The target is the tautomerase PptA, and the binder is an 88-residue minibinder.

Target sequence: MPHIDIKCFPRGLDDEQKAALAEDIAEVIIRHLNSKDRSISVALNEVAESEWKSQVWDSEIAPQLESLIKKPGYAM

Starting binder sequence: MRITVRIVNTQTGRLAFEQKMKVKDMDAVYRVGGLAERRAYRLIGDEIDDQRERYGLKNGLIVVRFEVEITDERGVQLLVVPAEAIVN

A model of the two together, with the target as the first chain:
Amino acid sequence: MPHIDIKCFPRGLDDEQKAALAEDIAEVIIRHLNSKDRSISVALNEVAESEWKSQVWDSEIAPQLESLIKKPGYAM
Amino acid sequence: MRITVRIVNTQTGRLAFEQKMKVKDMDAVYRVGGLAERRAYRLIGDEIDDQRERYGLKNGLIVVRFEVEITDERGVQLLVVPAEAIVN
Repeated sequence: MPHIDIKCFPRGLDDEQKAALAEDIAEVIIRHLNSKDRSISVALNEVAESEWKSQVWDSEIAPQLESLIKKPGYAM
Repeated sequence: MRITVRIVNTQTGRLAFEQKMKVKDMDAVYRVGGLAERRAYRLIGDEIDDQRERYGLKNGLIVVRFEVEITDERGVQLLVVPAEAIVN
């Protein structure tokens, strides 16, 4: 039951663009995790740049920085 | 324009996927139809796997038929794309 939560700065994606992103993510997840398509959920959550440190960096990235499977090239 | 994208198993009538969305024009409807067709074939794969797990392929032939159906907010059919697989 993979769940992917994408957090990013606002990009103004329309519904078609979100659907295309979701299909590409699902394809990657199926290929690597051998999941059924119906078991996959994808969320897109836009976070203002001014809130990134408090809502994303401090709470989710920094606490697990050493265990991330792909590390960021930046720090806050 | 507002549309509803559905993927239906035409053998059982089961609704496998439904999503409402806003698109700009008919060109976008066709592109969304392509995205939905990709998902339909993955859902066919899920159904094939389910049948193999449940029944062990006693007769050796699996047929799965889905359709992508896109309608506007008035219920007018804009696009239908069949998707099917037949496997041993």

The site is a mostly helical, acidic surface. It runs from the target's Asp15 and Glu16, past Ala19 and Ala20, through Glu23, Asp24, Glu27 and Ile30, to Lys36, Asp37 and Arg38. The binder lays its first helix along this surface, and its second strand meets the Asp15 end. Nothing here is assayed: all structures and effects on binding are model predictions. Each design is built on, and compared with, the best one so far, called the parent.

The first design carries A28V, R38I and R39A, all in the binder's helix. Their predicted effect on binding is a large reduction. In the parent, binder Arg38 forms salt bridges with target Asp24 and Glu27, binder Arg39 pairs with target Glu23, and binder Ala28 only grazes target Glu16. The variant has no reliable docked structure, plausibly because isoleucine and alanine leave those carboxylates without partners.

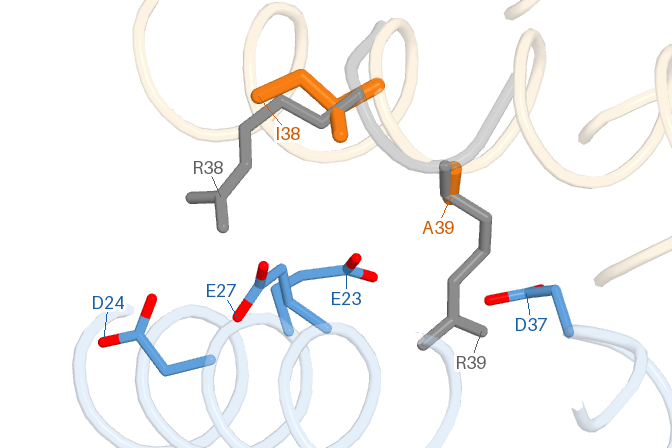
R39A and R38I beside target Glu23, Asp24, Glu27 and Asp37, with old side chains gray, new ones orange and target residues blue. Throughout, dashed lines are the polar contacts of just the one model drawn; the text counts only contacts that most of the models share.

R31Q and E53A on the binder send predicted binding far below the parent's. These positions hold opposite ends of the helix: Arg31 pairs with target Glu16, and Glu53 with target Lys36. Neither replacement is charged, so neither can keep its salt bridge, and the model cannot place the variant with confidence.

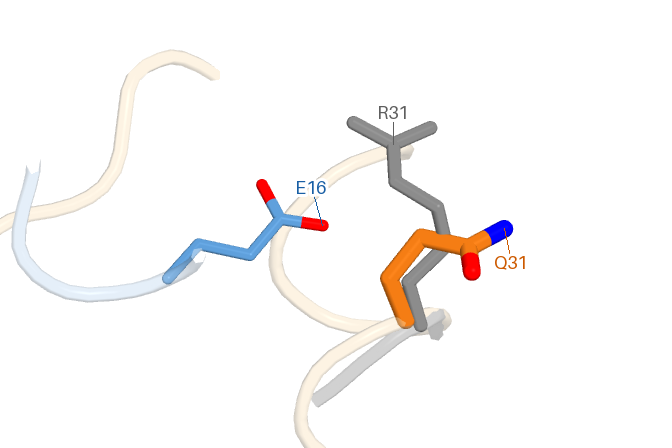
R31Q beside target Glu16.

With M21F, R31Q and R42E, the binder is predicted to bind much less tightly. The parent's Met21, on the second strand, rests against target Asp15. Its mid-helix Arg42 bridges target Glu23 and Asp37 and lies against target Ile30. No dependable complex emerges. A glutamate among those acids would probably be repelled, though the other mutations may share the blame.

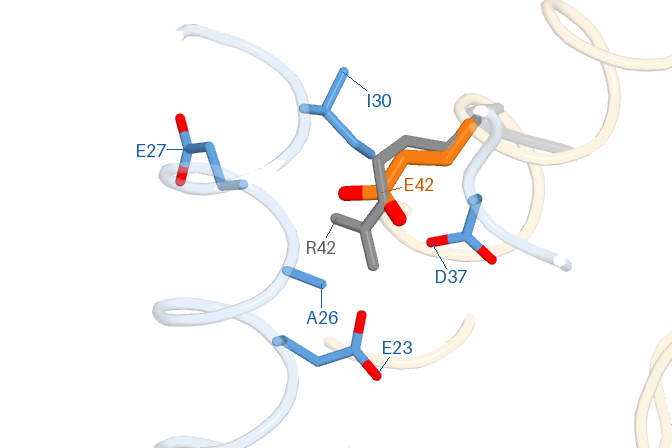
R42E, overlaid on the parent's pose, with target Glu23, Glu27, Ile30 and Asp37.

Taken together, K22R, L43V and D46L appear to disfavor predicted binding strongly. The parent's Lys22 makes a backbone hydrogen bond to target Asp15, and its Leu43 leans on target Asp37. Binder Asp46 sits near that same acid, yet hydrogen-bonds to the backbone of target Asp37 and Arg38. Leucine removes the like charge but cannot make those side-chain bonds, which may be why the docking becomes uncertain.

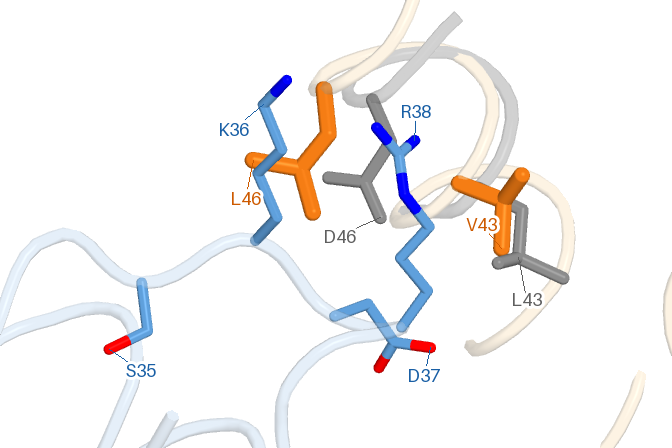
D46L and L43V, overlaid on the parent's pose, with target Lys36, Asp37 and Arg38.

With K22N and V68A, the binder's modelled hold on the target tightens. Binder Asn22 keeps the backbone hydrogen bond to target Asp15, so that bond does not require lysine. Position 68, on the binder's third strand, makes no lasting target contact as valine or alanine. The contacts do not explain the gain. This design becomes the parent.

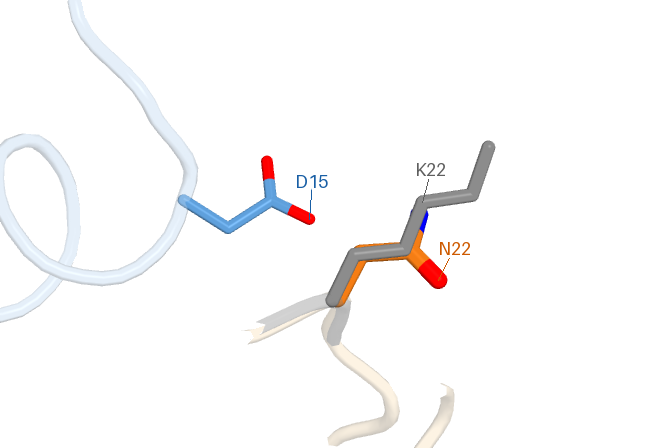
K22N beside target Asp15.

Given V32Y and L35V, the variant is expected to fall far short of the parent in binding. The parent's Val32 sits against target Glu16, and its Leu35 covers target Ala19, Ala20 and Glu23. The variant finds no settled position. Tyrosine may crowd the first spot, while valine, shorter than leucine and less suited to a helix, may underfill the second.

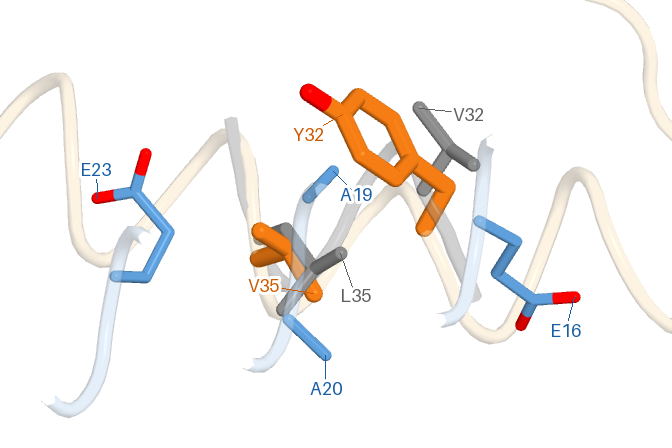
L35V and V32Y with target Glu16, Ala19, Ala20 and Glu23.

The computed effect of L35Y and L43I is a large reduction in binding. Binder Tyr35 still meets target Ala20 and Glu23 but loses Ala19, and binder Ile43 only brushes target Asp37, where leucine sat snugly. Both replacements offer nonpolar surface, so shape seems to matter as well as hydrophobicity.

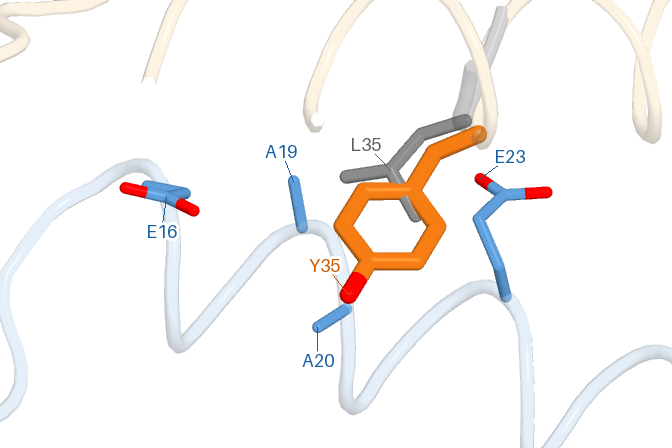
L35Y with target Glu16, Ala19, Ala20 and Glu23.

A16L, G45Q and K58D on the binder bring predicted binding up from the parent's. They lie in the second strand, the first helix and a loop, respectively, and none steadily touches the target before or after. Replacing glycine may stabilize the helix, but the contacts offer no explanation and no single mutation can take the credit. All three are carried forward in the new parent.

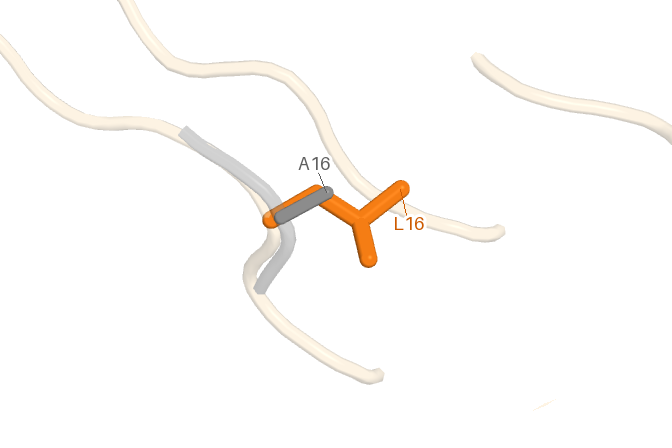
A16L, with no target residue close enough to be drawn.

With R39L and D50E, the modelled binder holds the target less tightly. Binder Leu39 gives up arginine's salt bridge to target Glu23 and only skims Glu23 and Asp37. Farther along the helix, the parent's Asp50 pairs with target Lys36 and Arg38, whereas the longer Glu50 keeps only the arginine. The lost charge pairs probably account for the decline.

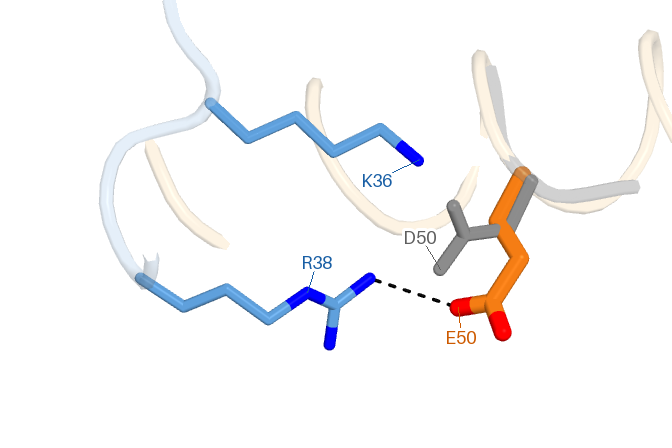
D50E with target Lys36 and Arg38.

As a set, M21H, R38H and D46I appear to work heavily against predicted binding. The model offers no trustworthy complex. Histidine, shorter and mostly neutral, is a poor substitute for binder Arg38 beside target Asp24 and Glu27. Binder Ile46 cannot reproduce aspartate's hydrogen bonds to the target backbone, and binder His21 alters the side chain resting on target Asp15.

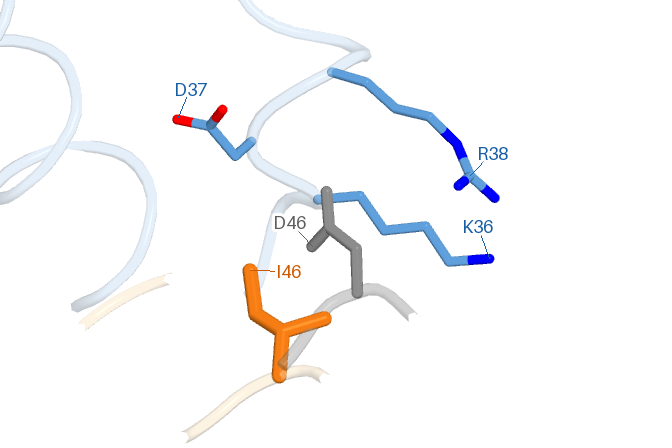
D46I with target Lys36, Asp37 and Arg38.

With M21K, A28K and R42N, the predicted hold on the target loosens. Binder Lys28 gains salt bridges to target Asp14 and Glu16, but binder Lys21 makes only glancing contact with target Asp15 and Ala19. In the current parent, Arg42 bridges target Glu27 as well as Glu23 and Asp37. Asn42 trades those bridges for a hydrogen bond to Glu27, while staying against Ile30 and Asp37. The gain at the edge apparently fails to offset the losses.

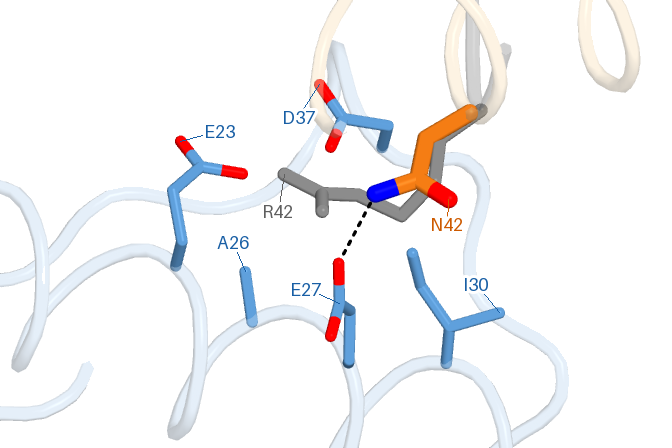
R42N with target Glu23, Glu27, Ile30 and Asp37.

Given V32N, R38Y and R42N, the variant is expected to bind far more weakly than the parent. Binder Tyr38 lies against target Glu23 and Glu27 and hydrogen-bonds to the latter, but arginine's salt bridges are gone. Binder Asn42 retains only its contact with target Asp37. Binder Asn32 hardly reaches target Glu16, which binder Met21 now touches. Neutral polar groups seem inadequate for this cluster of acids.

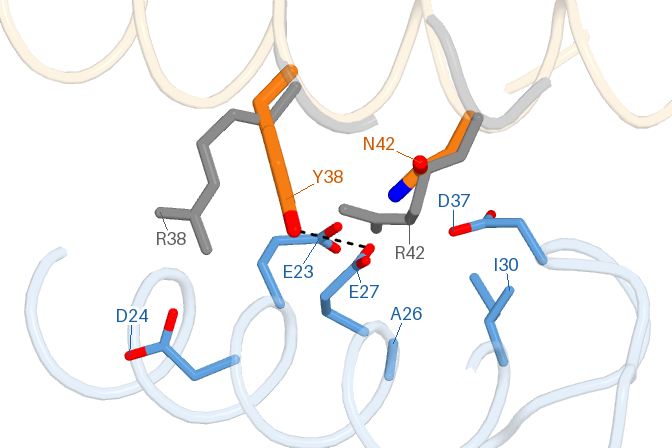
R42N and R38Y with target Glu23, Asp24, Glu27, Ile30 and Asp37.

For A28N and D46S, the predicted effect on binding is a steep drop. Binder Asn28 adds a hydrogen bond to target Glu16, but binder Ser46 has no persistent target contact. Although binder Arg39 picks up target Asp37, other pairings disappear: binder Arg42 with target Ile30, binder Asp50 with target Arg38, and binder Glu53 with target Lys36. This suggests that Asp46 positions the whole far end of the helix.

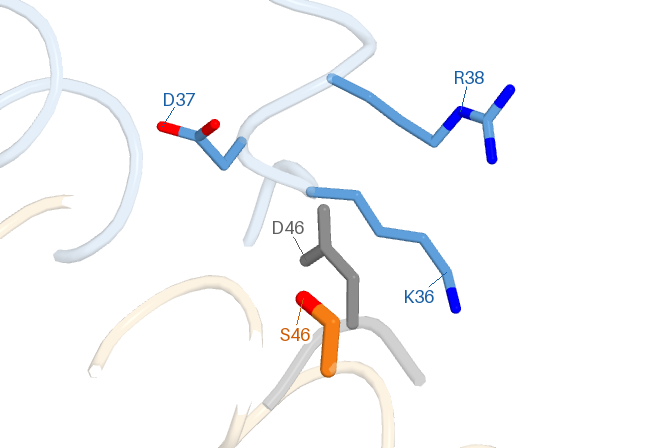
D46S with target Lys36, Asp37 and Arg38.

N22H, L35P and L43M on the binder take computed binding well below the parent's. Binder His22 preserves the backbone bond to target Asp15. Binder Pro35 loses target Ala19, as tyrosine did, and binder Met43 scarcely meets target Asp37. Proline also lacks the amide hydrogen that a helix needs, so local distortion may add to the poorer fit.

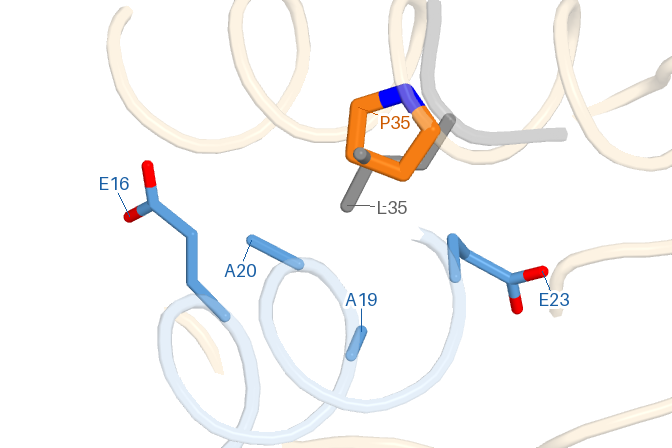
L35P with target Glu16, Ala19, Ala20 and Glu23.

With R31H and R39P, the binder is expected to bind far less tightly. The mutations remove the arginines that pair with target Glu16 and Glu23, and put a proline in mid-helix. Either the lost charge or a disturbed helix could explain why no credible pose is found.

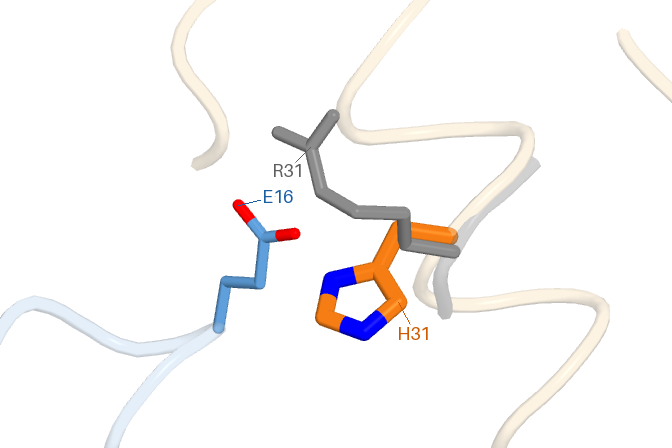
R31H beside target Glu16.

In combination, A28S, L43P and E53A appear to be strongly unfavorable for predicted binding. The variant's placement is unresolved. Binder Ser28 is a small change at the margin, but Pro43 replaces the leucine on target Asp37 and probably strains the helix, while Ala53 cannot pair with target Lys36.

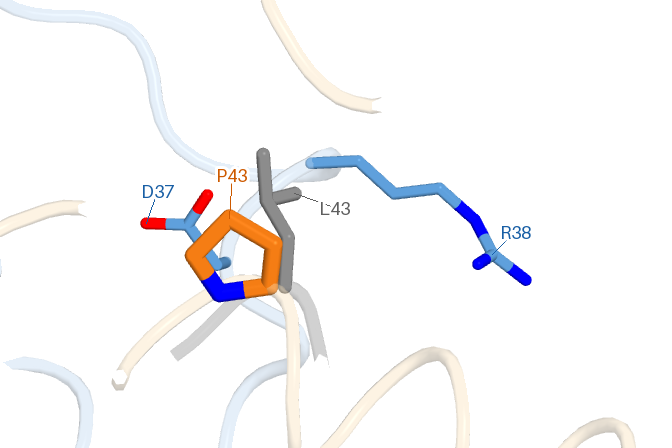
L43P with target Asp37 and Arg38.

The best design overall carries A16L, K22N, G45Q, K58D and V68A. It is predicted to bind far better than the starting binder, with a confidently modelled interface.

Final binder sequence: MRITVRIVNTQTGRLLFEQKMNVKDMDAVYRVGGLAERRAYRLIQDEIDDQRERYGLDNGLIVVRFEAEITDERGVQLLVVPAEAIVN

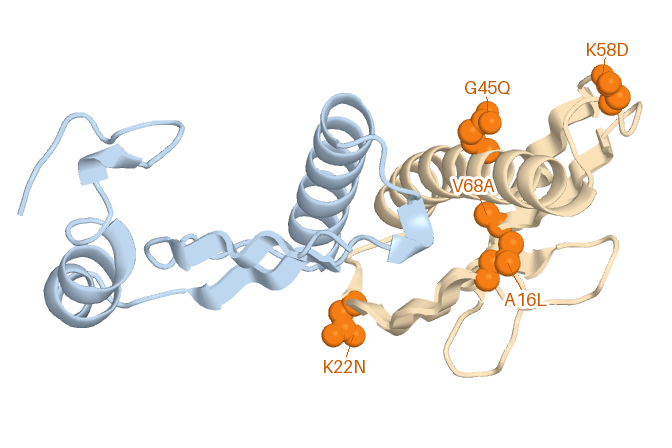
The final complex, with the target pale blue, the binder pale orange and side chains that differ from the start as orange spheres.

The predictions favor a binder helix whose charges complement the target's, although every design combines mutations, so individual roles remain inferences. Arginines at binder positions 31, 38, 39 and 42 serve target Glu16, Glu23, Asp24, Glu27 and Asp37. Where the target turns basic, at Lys36 and Arg38, the binder turns acidic, with Asp50 and Glu53. Binder Asp46 appears worth keeping for its hydrogen bonds to the target backbone, despite the like charge nearby.

Between the charges, the models favor closely fitting nonpolar side chains on the binder: Leu35 over target Ala19 and Ala20, Leu43 on target Asp37, Val32 on target Glu16 and Met21 on target Asp15. Binder position 22 bonds through its backbone and accommodates asparagine. The predictions argue against neutralizing or reversing the interface charges, reshaping those nonpolar contacts, or putting proline in the helix. The predicted gains come from designs that leave the contacting side chains intact and mutate positions that touch the target through the backbone or make no steady contact.